User: Ribosome-binding factor A, a bacterial protein, presents a surface where greasy side chains lie among charged ones and exposed backbone. How does a minibinder cover such a mixture while compensating the polar groups that lose their water?

Target: MKSINLQRTESLLMELIPQALSNLDDERINSLPITGVNCKNGKYDAIVYFDGSDFDKDEIKAIISLLNRANGRIKSDVLASTSWYKCPNFTFVNDTSLEKSKHIEDLFAQIKKTKSSEE

Starting binder: DEEDEELEEELEEIARRLFRSRRTVLFAILFVRLYFRVRRRGRRGSKRSRRAVERRVRFTLRLIANNPKDLKLFIEFYLLVRSQ

Predicted complex (target, then binder):
């Protein structure tokens, strides 16, 4: 179905896109979790899924707008980290498929309260 | 600043040895990088910056929730990083 080269490209972008985002100054996007990359049209286009579960609809719109304005800079940073001749265009999409879990939220609340060991 | 760089590299190396899954290693490394980026920008206690770090941790916990061993190890790793 999907070639090994496309799968490798998707895996590499999963690493490189968050690094490129981290170089941006806006805290809404510079730490945005990336949940997946899909290169269904080969290396020309990549759908980049992000976890927007902490943001409301208006904030998601703002995040997508910021990402679109920064698209060239993100692509330039990614390309500079590769030997690729060309970087795909990125289309950013909110990923609503990652299930929120009360168990994980309770777990995180507990670990936030935990003191550092042996302090 | 140079001390933080050395610590960040050490913690990334620990993550590579601690976790068996490449994906978990990736997300642990991304967490460390974010943690120290926020720390280097000067205000460790900033509410907005702290929320970004917490968002990364919650995301990682959700991603590895089906693997109890990695979950326990990541919690210990998070506490180690936070203690620095």

Expert: Mutants of this helical binder let us examine that, each compared with the template, the best design so far. Every structure and binding outcome here comes from computation, with nothing measured. Residues are the binder's unless assigned to the target.

User: Tell me plainly whether R56A with Y78S helps or harms binding.

Expert: It harms predicted binding. R56 on helix 3 only grazes target S31, L32 and P33, while Y78 on helix 4 rests against target I111. The mutant cannot be placed reliably. Losing the ring's hydrophobic cover is a plausible cause, but neither swap is tested alone.

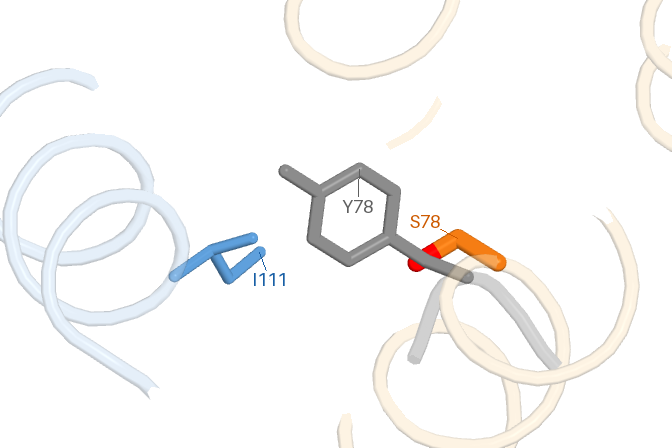
Y78S beside target I111, with the old side chain gray, the new one orange and the target's residues blue. Throughout, dashed lines are the polar contacts of just the one model drawn; the text counts only contacts that most of the models share.

User: What would you anticipate from L71F?

Expert: Essentially no predicted change. On helix 4, leucine meets target L107, and phenylalanine reaches target I104 too. Y78 gains target F108, but L61 loses it and I75 loses target L107, so packing seems merely redistributed.

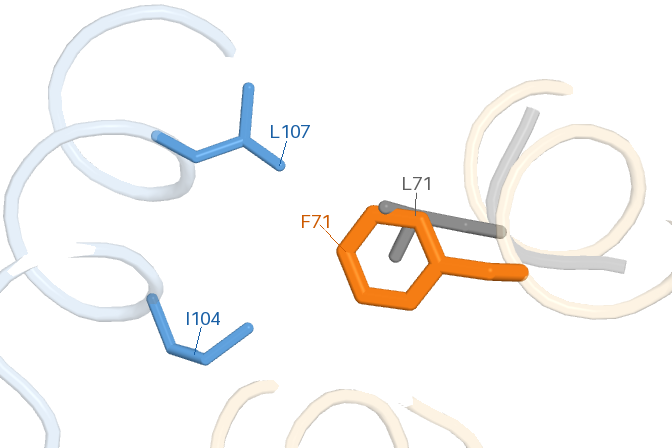
L71F beside target I104 and L107.

User: What is the expected outcome of L26R with R48Y?

Expert: Probably unchanged binding, as modelled. On helix 2, L26 lies against target M14 and E15; arginine gives up the methionine and forms a salt bridge with the glutamate. On helix 3, R48 touches target E27, while tyrosine hydrogen-bonds to the backbone of target E27 and R28. R55 loses its bridge to target D54, and these trades may cancel.

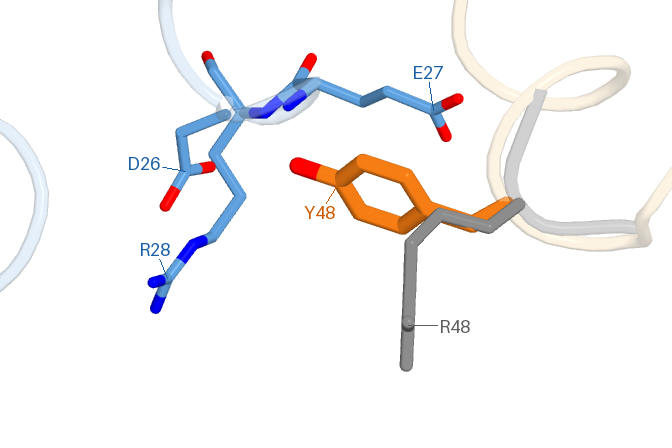
R48Y beside target D26, E27 and R28.

User: What's the likely effect of S49E?

Expert: Likely no real change in computed binding. This helix 3 serine hydrogen-bonds to target E27. Glutamate keeps contact but brings two negative charges together, which the target's loop apparently tolerates.

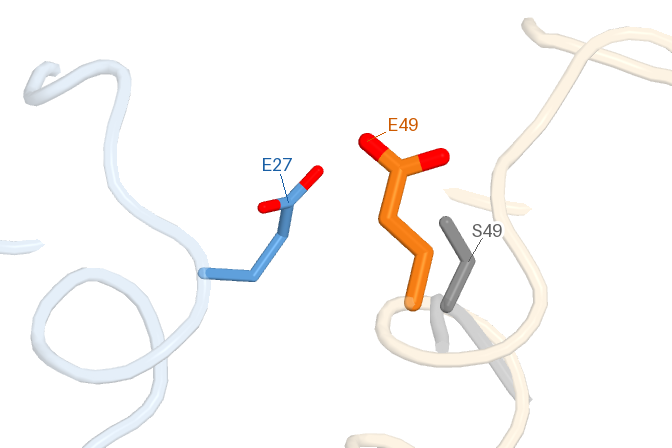
S49E beside target E27.

User: Would R41I be a step backward?

Expert: No, the prediction is more like standing still. Helix 2 loses a salt bridge to target D25, isoleucine only skims target E27, and F59 shifts its contacts. Salt bridges compete with water, so this one may be worth little.

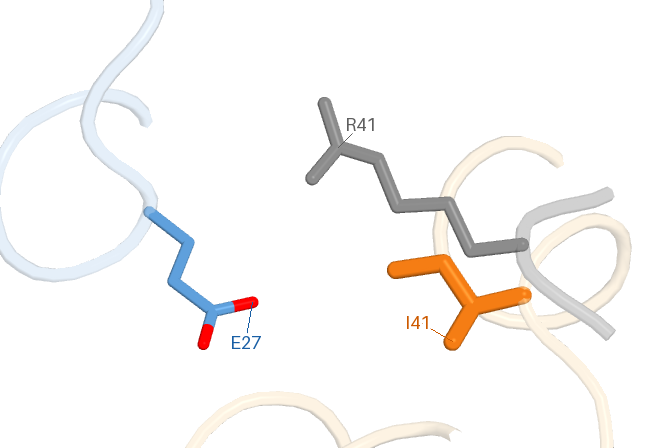
R41I near target E27, with the old binder laid onto the new pose.

User: Does binding get worse or better with V57W?

Expert: Far worse, by prediction. V57 on helix 3 sits against target F108, and with tryptophan no dependable arrangement emerges. The double ring probably overfills a space suited to valine.

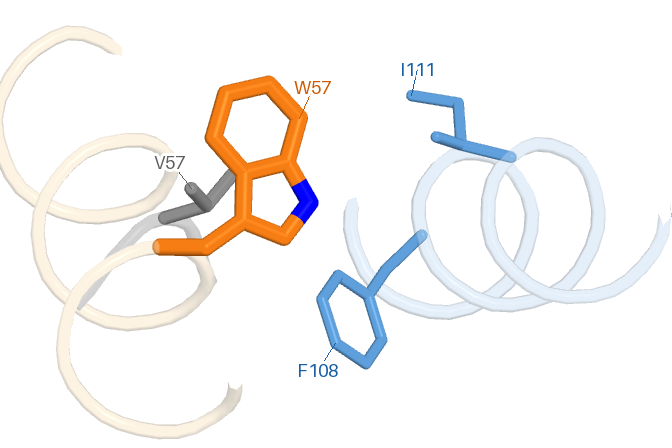
V57W beside target F108 and I111.

User: Does R37A help or harm?

Expert: Neither, really, as computed. R37 on helix 2 lies against target S22 and hydrogen-bonds to its backbone. Alanine makes no lasting contact, suggesting that bond is dispensable here.

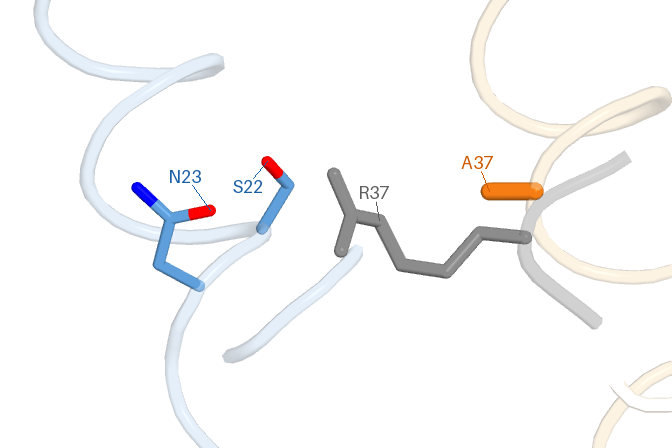
R37A near target S22 and N23.

User: If you tried A52I with L71Q, what would you anticipate?

Expert: Essentially no change in modelled binding. Position 52 on helix 3 brushes target S31 either way. Q71 replaces packing against target L107 with glancing contacts, and several contacts elsewhere drop out while L63 gains target L98. Together with L71F, this suggests position 71 is permissive.

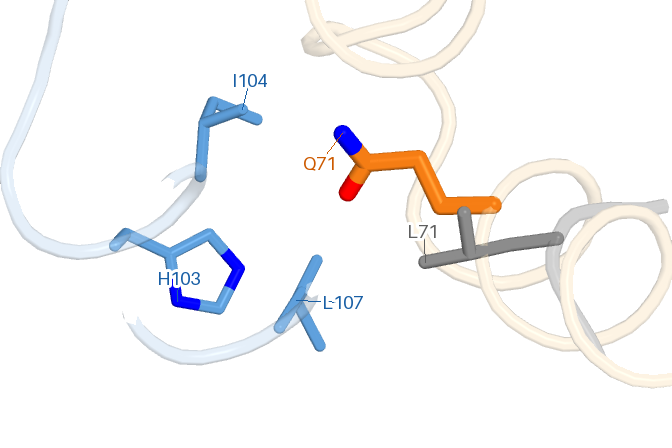
L71Q beside target H103, I104 and L107.

User: What is the expected outcome of R33K with R48A?

Expert: Improved predicted binding, and this mutant becomes the template. On helix 2, K33 drops arginine's hydrogen bond to target Q19, while A48 scarcely reaches target E27, which R48 leans on. R37 gains a bond to the backbone of target N30, and R55 loses its bridge to target D54. These contacts don't explain the gain, and neither swap can take sole credit.

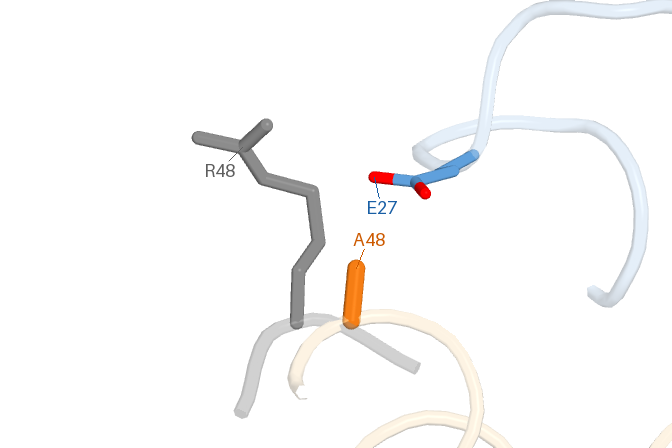
R48A near target E27.

User: What's the likely effect of R82I?

Expert: A large loss in predicted binding. R82 on helix 4 hydrogen-bonds to the backbone of target I111, T114 and K115, where a target helix ends. Isoleucine's side chain cannot donate such bonds, which may be why the mutant finds no convincing placement.

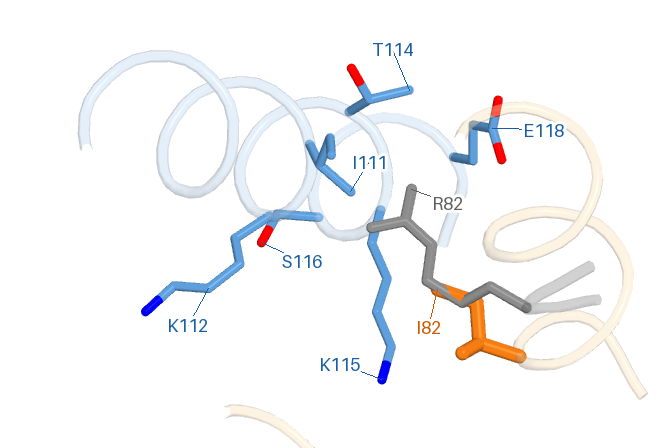
R82I near target I111, K112, T114 and K115.

User: Would R82M be a step backward?

Expert: Yes, computed binding worsens. Methionine rests against target K115 without arginine's backbone bonds. E54 also loses packing against target K112, though R55 gains a bond to target E27. Length and flexibility apparently cannot replace arginine's polar tip.

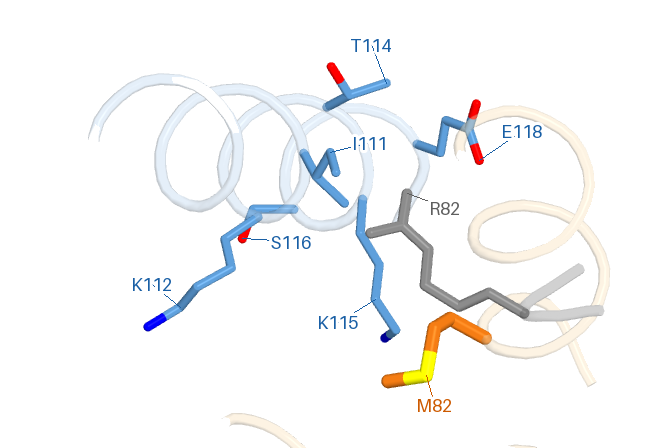
R82M near target I111, K112, T114 and K115.

User: Is binding worse or better with V25S and L79R?

Expert: Worse, as modelled. Position 25 on helix 2 holds no lasting target contact either way. On helix 4, R79 keeps leucine's contact with target T114 and adds a hydrogen bond. R55 regains its bridge to target D54, but R82 loses its bond to target I111. Disturbing R82 could be the cost, or serine could weaken helix 2; the pair leaves this open.

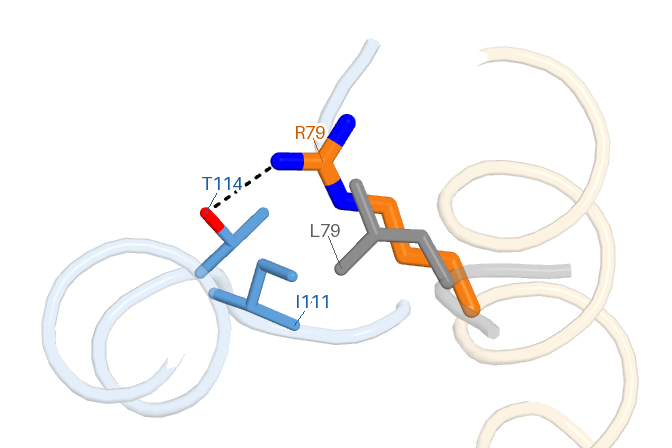
L79R beside target I111 and T114.

User: Tell me plainly whether R41K helps or harms.

Expert: Neither, by prediction. In this template R41 has no consistent partner, while lysine forms a salt bridge with target E27. As with R41I, charge pairing here seems to count for little.

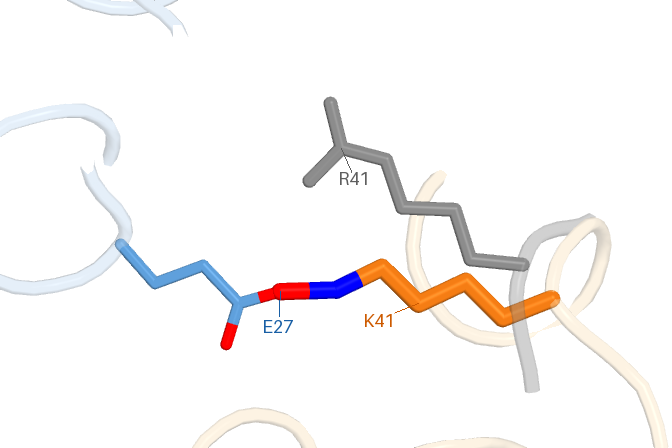
R41K near target E27, with the old binder laid onto the new pose.

User: What would you anticipate from R82N?

Expert: A decline in predicted binding. Asparagine touches target K115 but makes none of arginine's backbone bonds, and L79 loses target T114. Polarity alone seems insufficient without arginine's reach and charge.

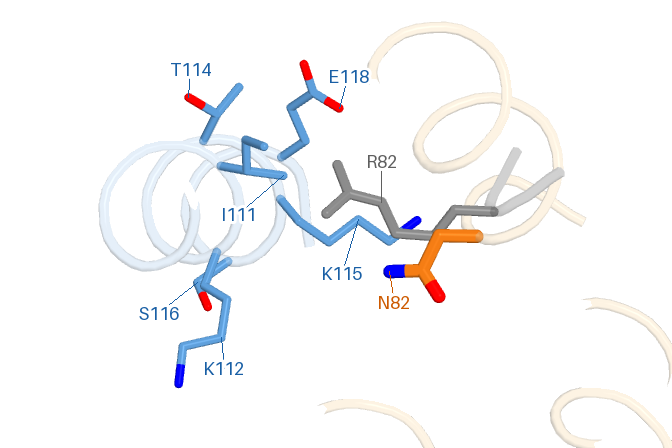
R82N near target I111, K112, T114 and K115.

User: What is the expected outcome of V57L?

Expert: Probably diminished binding, as computed. Both side chains meet target F108, so the contacts alone don't explain it. Alongside V57W, it suggests little room for anything larger than valine.

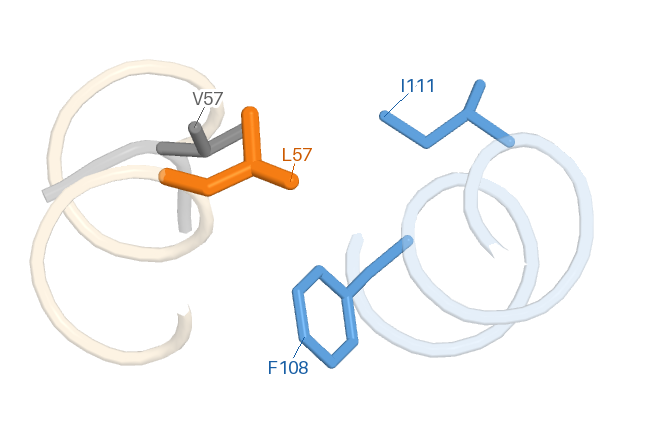
V57L beside target F108 and I111.

User: What's the likely effect of A65I?

Expert: A gain in predicted binding, and the swap joins the template. In the loop after helix 3, alanine touches target I104, while isoleucine covers target H103 as well. L61 gains target L107, and R62 trades a bond to target S53 for a bridge to target D54. The larger side chain plausibly shields more of the target's greasy helix face from water.

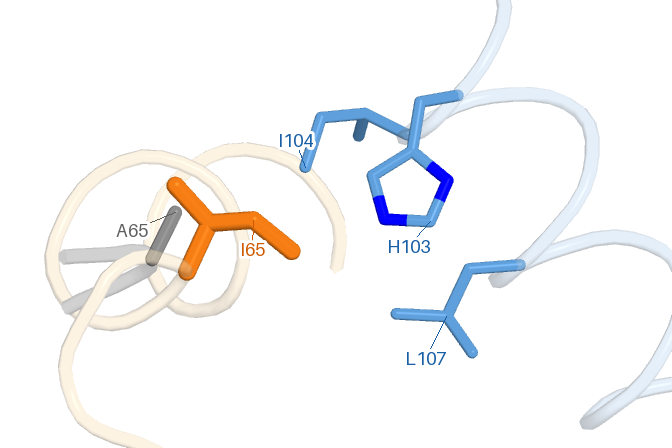
A65I beside target H103, I104 and L107.

User: Would F27Y be a step backward?

Expert: No, a large predicted step forward, and this becomes the template. F27 on helix 2 lies against target M14. Tyrosine instead settles against target P18 and P33 and hydrogen-bonds to the backbone of target I34. Neighbouring contacts rearrange, with R23 also bonding to that residue's backbone. The added hydroxyl probably satisfies a backbone polar group while the ring covers the prolines.

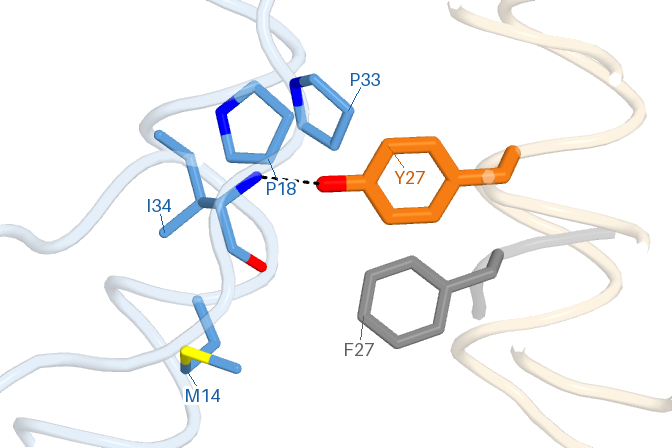
F27Y beside target M14, P18, P33 and I34.

User: Does binding get worse or better with R56V and R82I?

Expert: Worse, by prediction. V56 keeps arginine's contact with target S31 but loses its bond to the backbone of target N30. I82 touches target K115 in place of backbone bonds to target I111, K112 and T114, and helix 2 contacts shift. R82I alone harms an earlier template, so it is the likelier cause, though R56V is not tested separately.

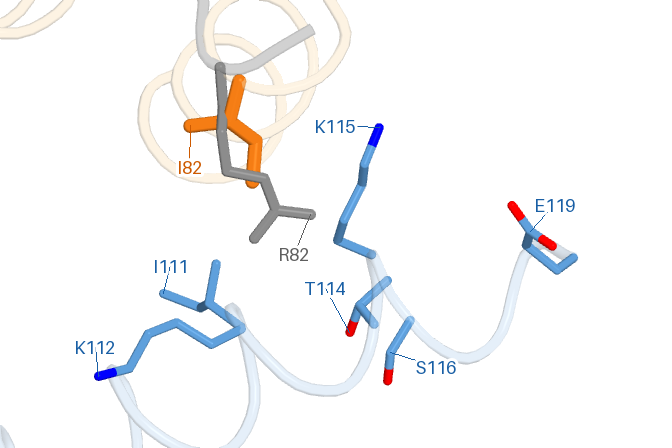
R82I near target I111, K112, T114 and K115.

User: Which design comes out best overall?

Expert: The one carrying F27Y, R33K, R48A and A65I, predicted to bind far better than the start.

Final binder: DEEDEELEEELEEIARRLFRSRRTVLYAILFVKLYFRVRRRGRRGSKASRRAVERRVRFTLRLIINNPKDLKLFIEFYLLVRSQ

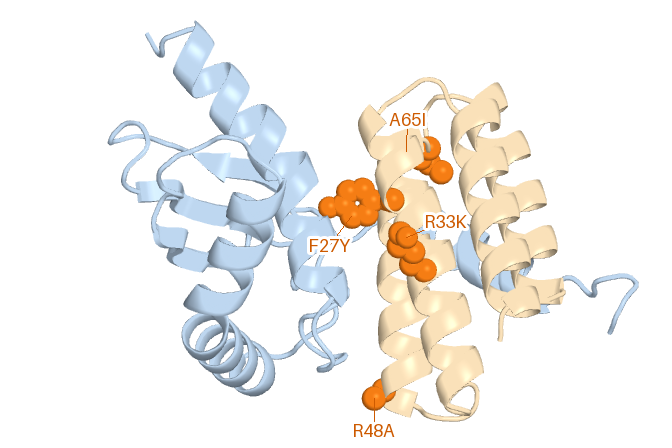
The whole final complex, with the target pale blue, the binder pale orange and the side chains that differ from the start as orange spheres.

User: What does this target want from a binder?

Expert: The predictions favor fitted hydrophobic packing combined with hydrogen bonds to exposed target backbone. Tyrosine at 27 supplies both, around target P18, P33 and I34. Arginine at 82 reaches the backbone at the target's helix end. Along the target face of I104, L107, F108 and I111, they favor isoleucine over alanine at 65 and compact valine at 57, with L61, I75 and Y78 completing the cover.

Positions 37, 41, 49 and 71 tolerate the swaps tried, and an extra salt bridge brings no assured predicted gain. The predictions argue against enlarging V57, replacing R82 with a hydrophobic or short polar residue, stripping R56 and Y78 together, or combining V25S with L79R.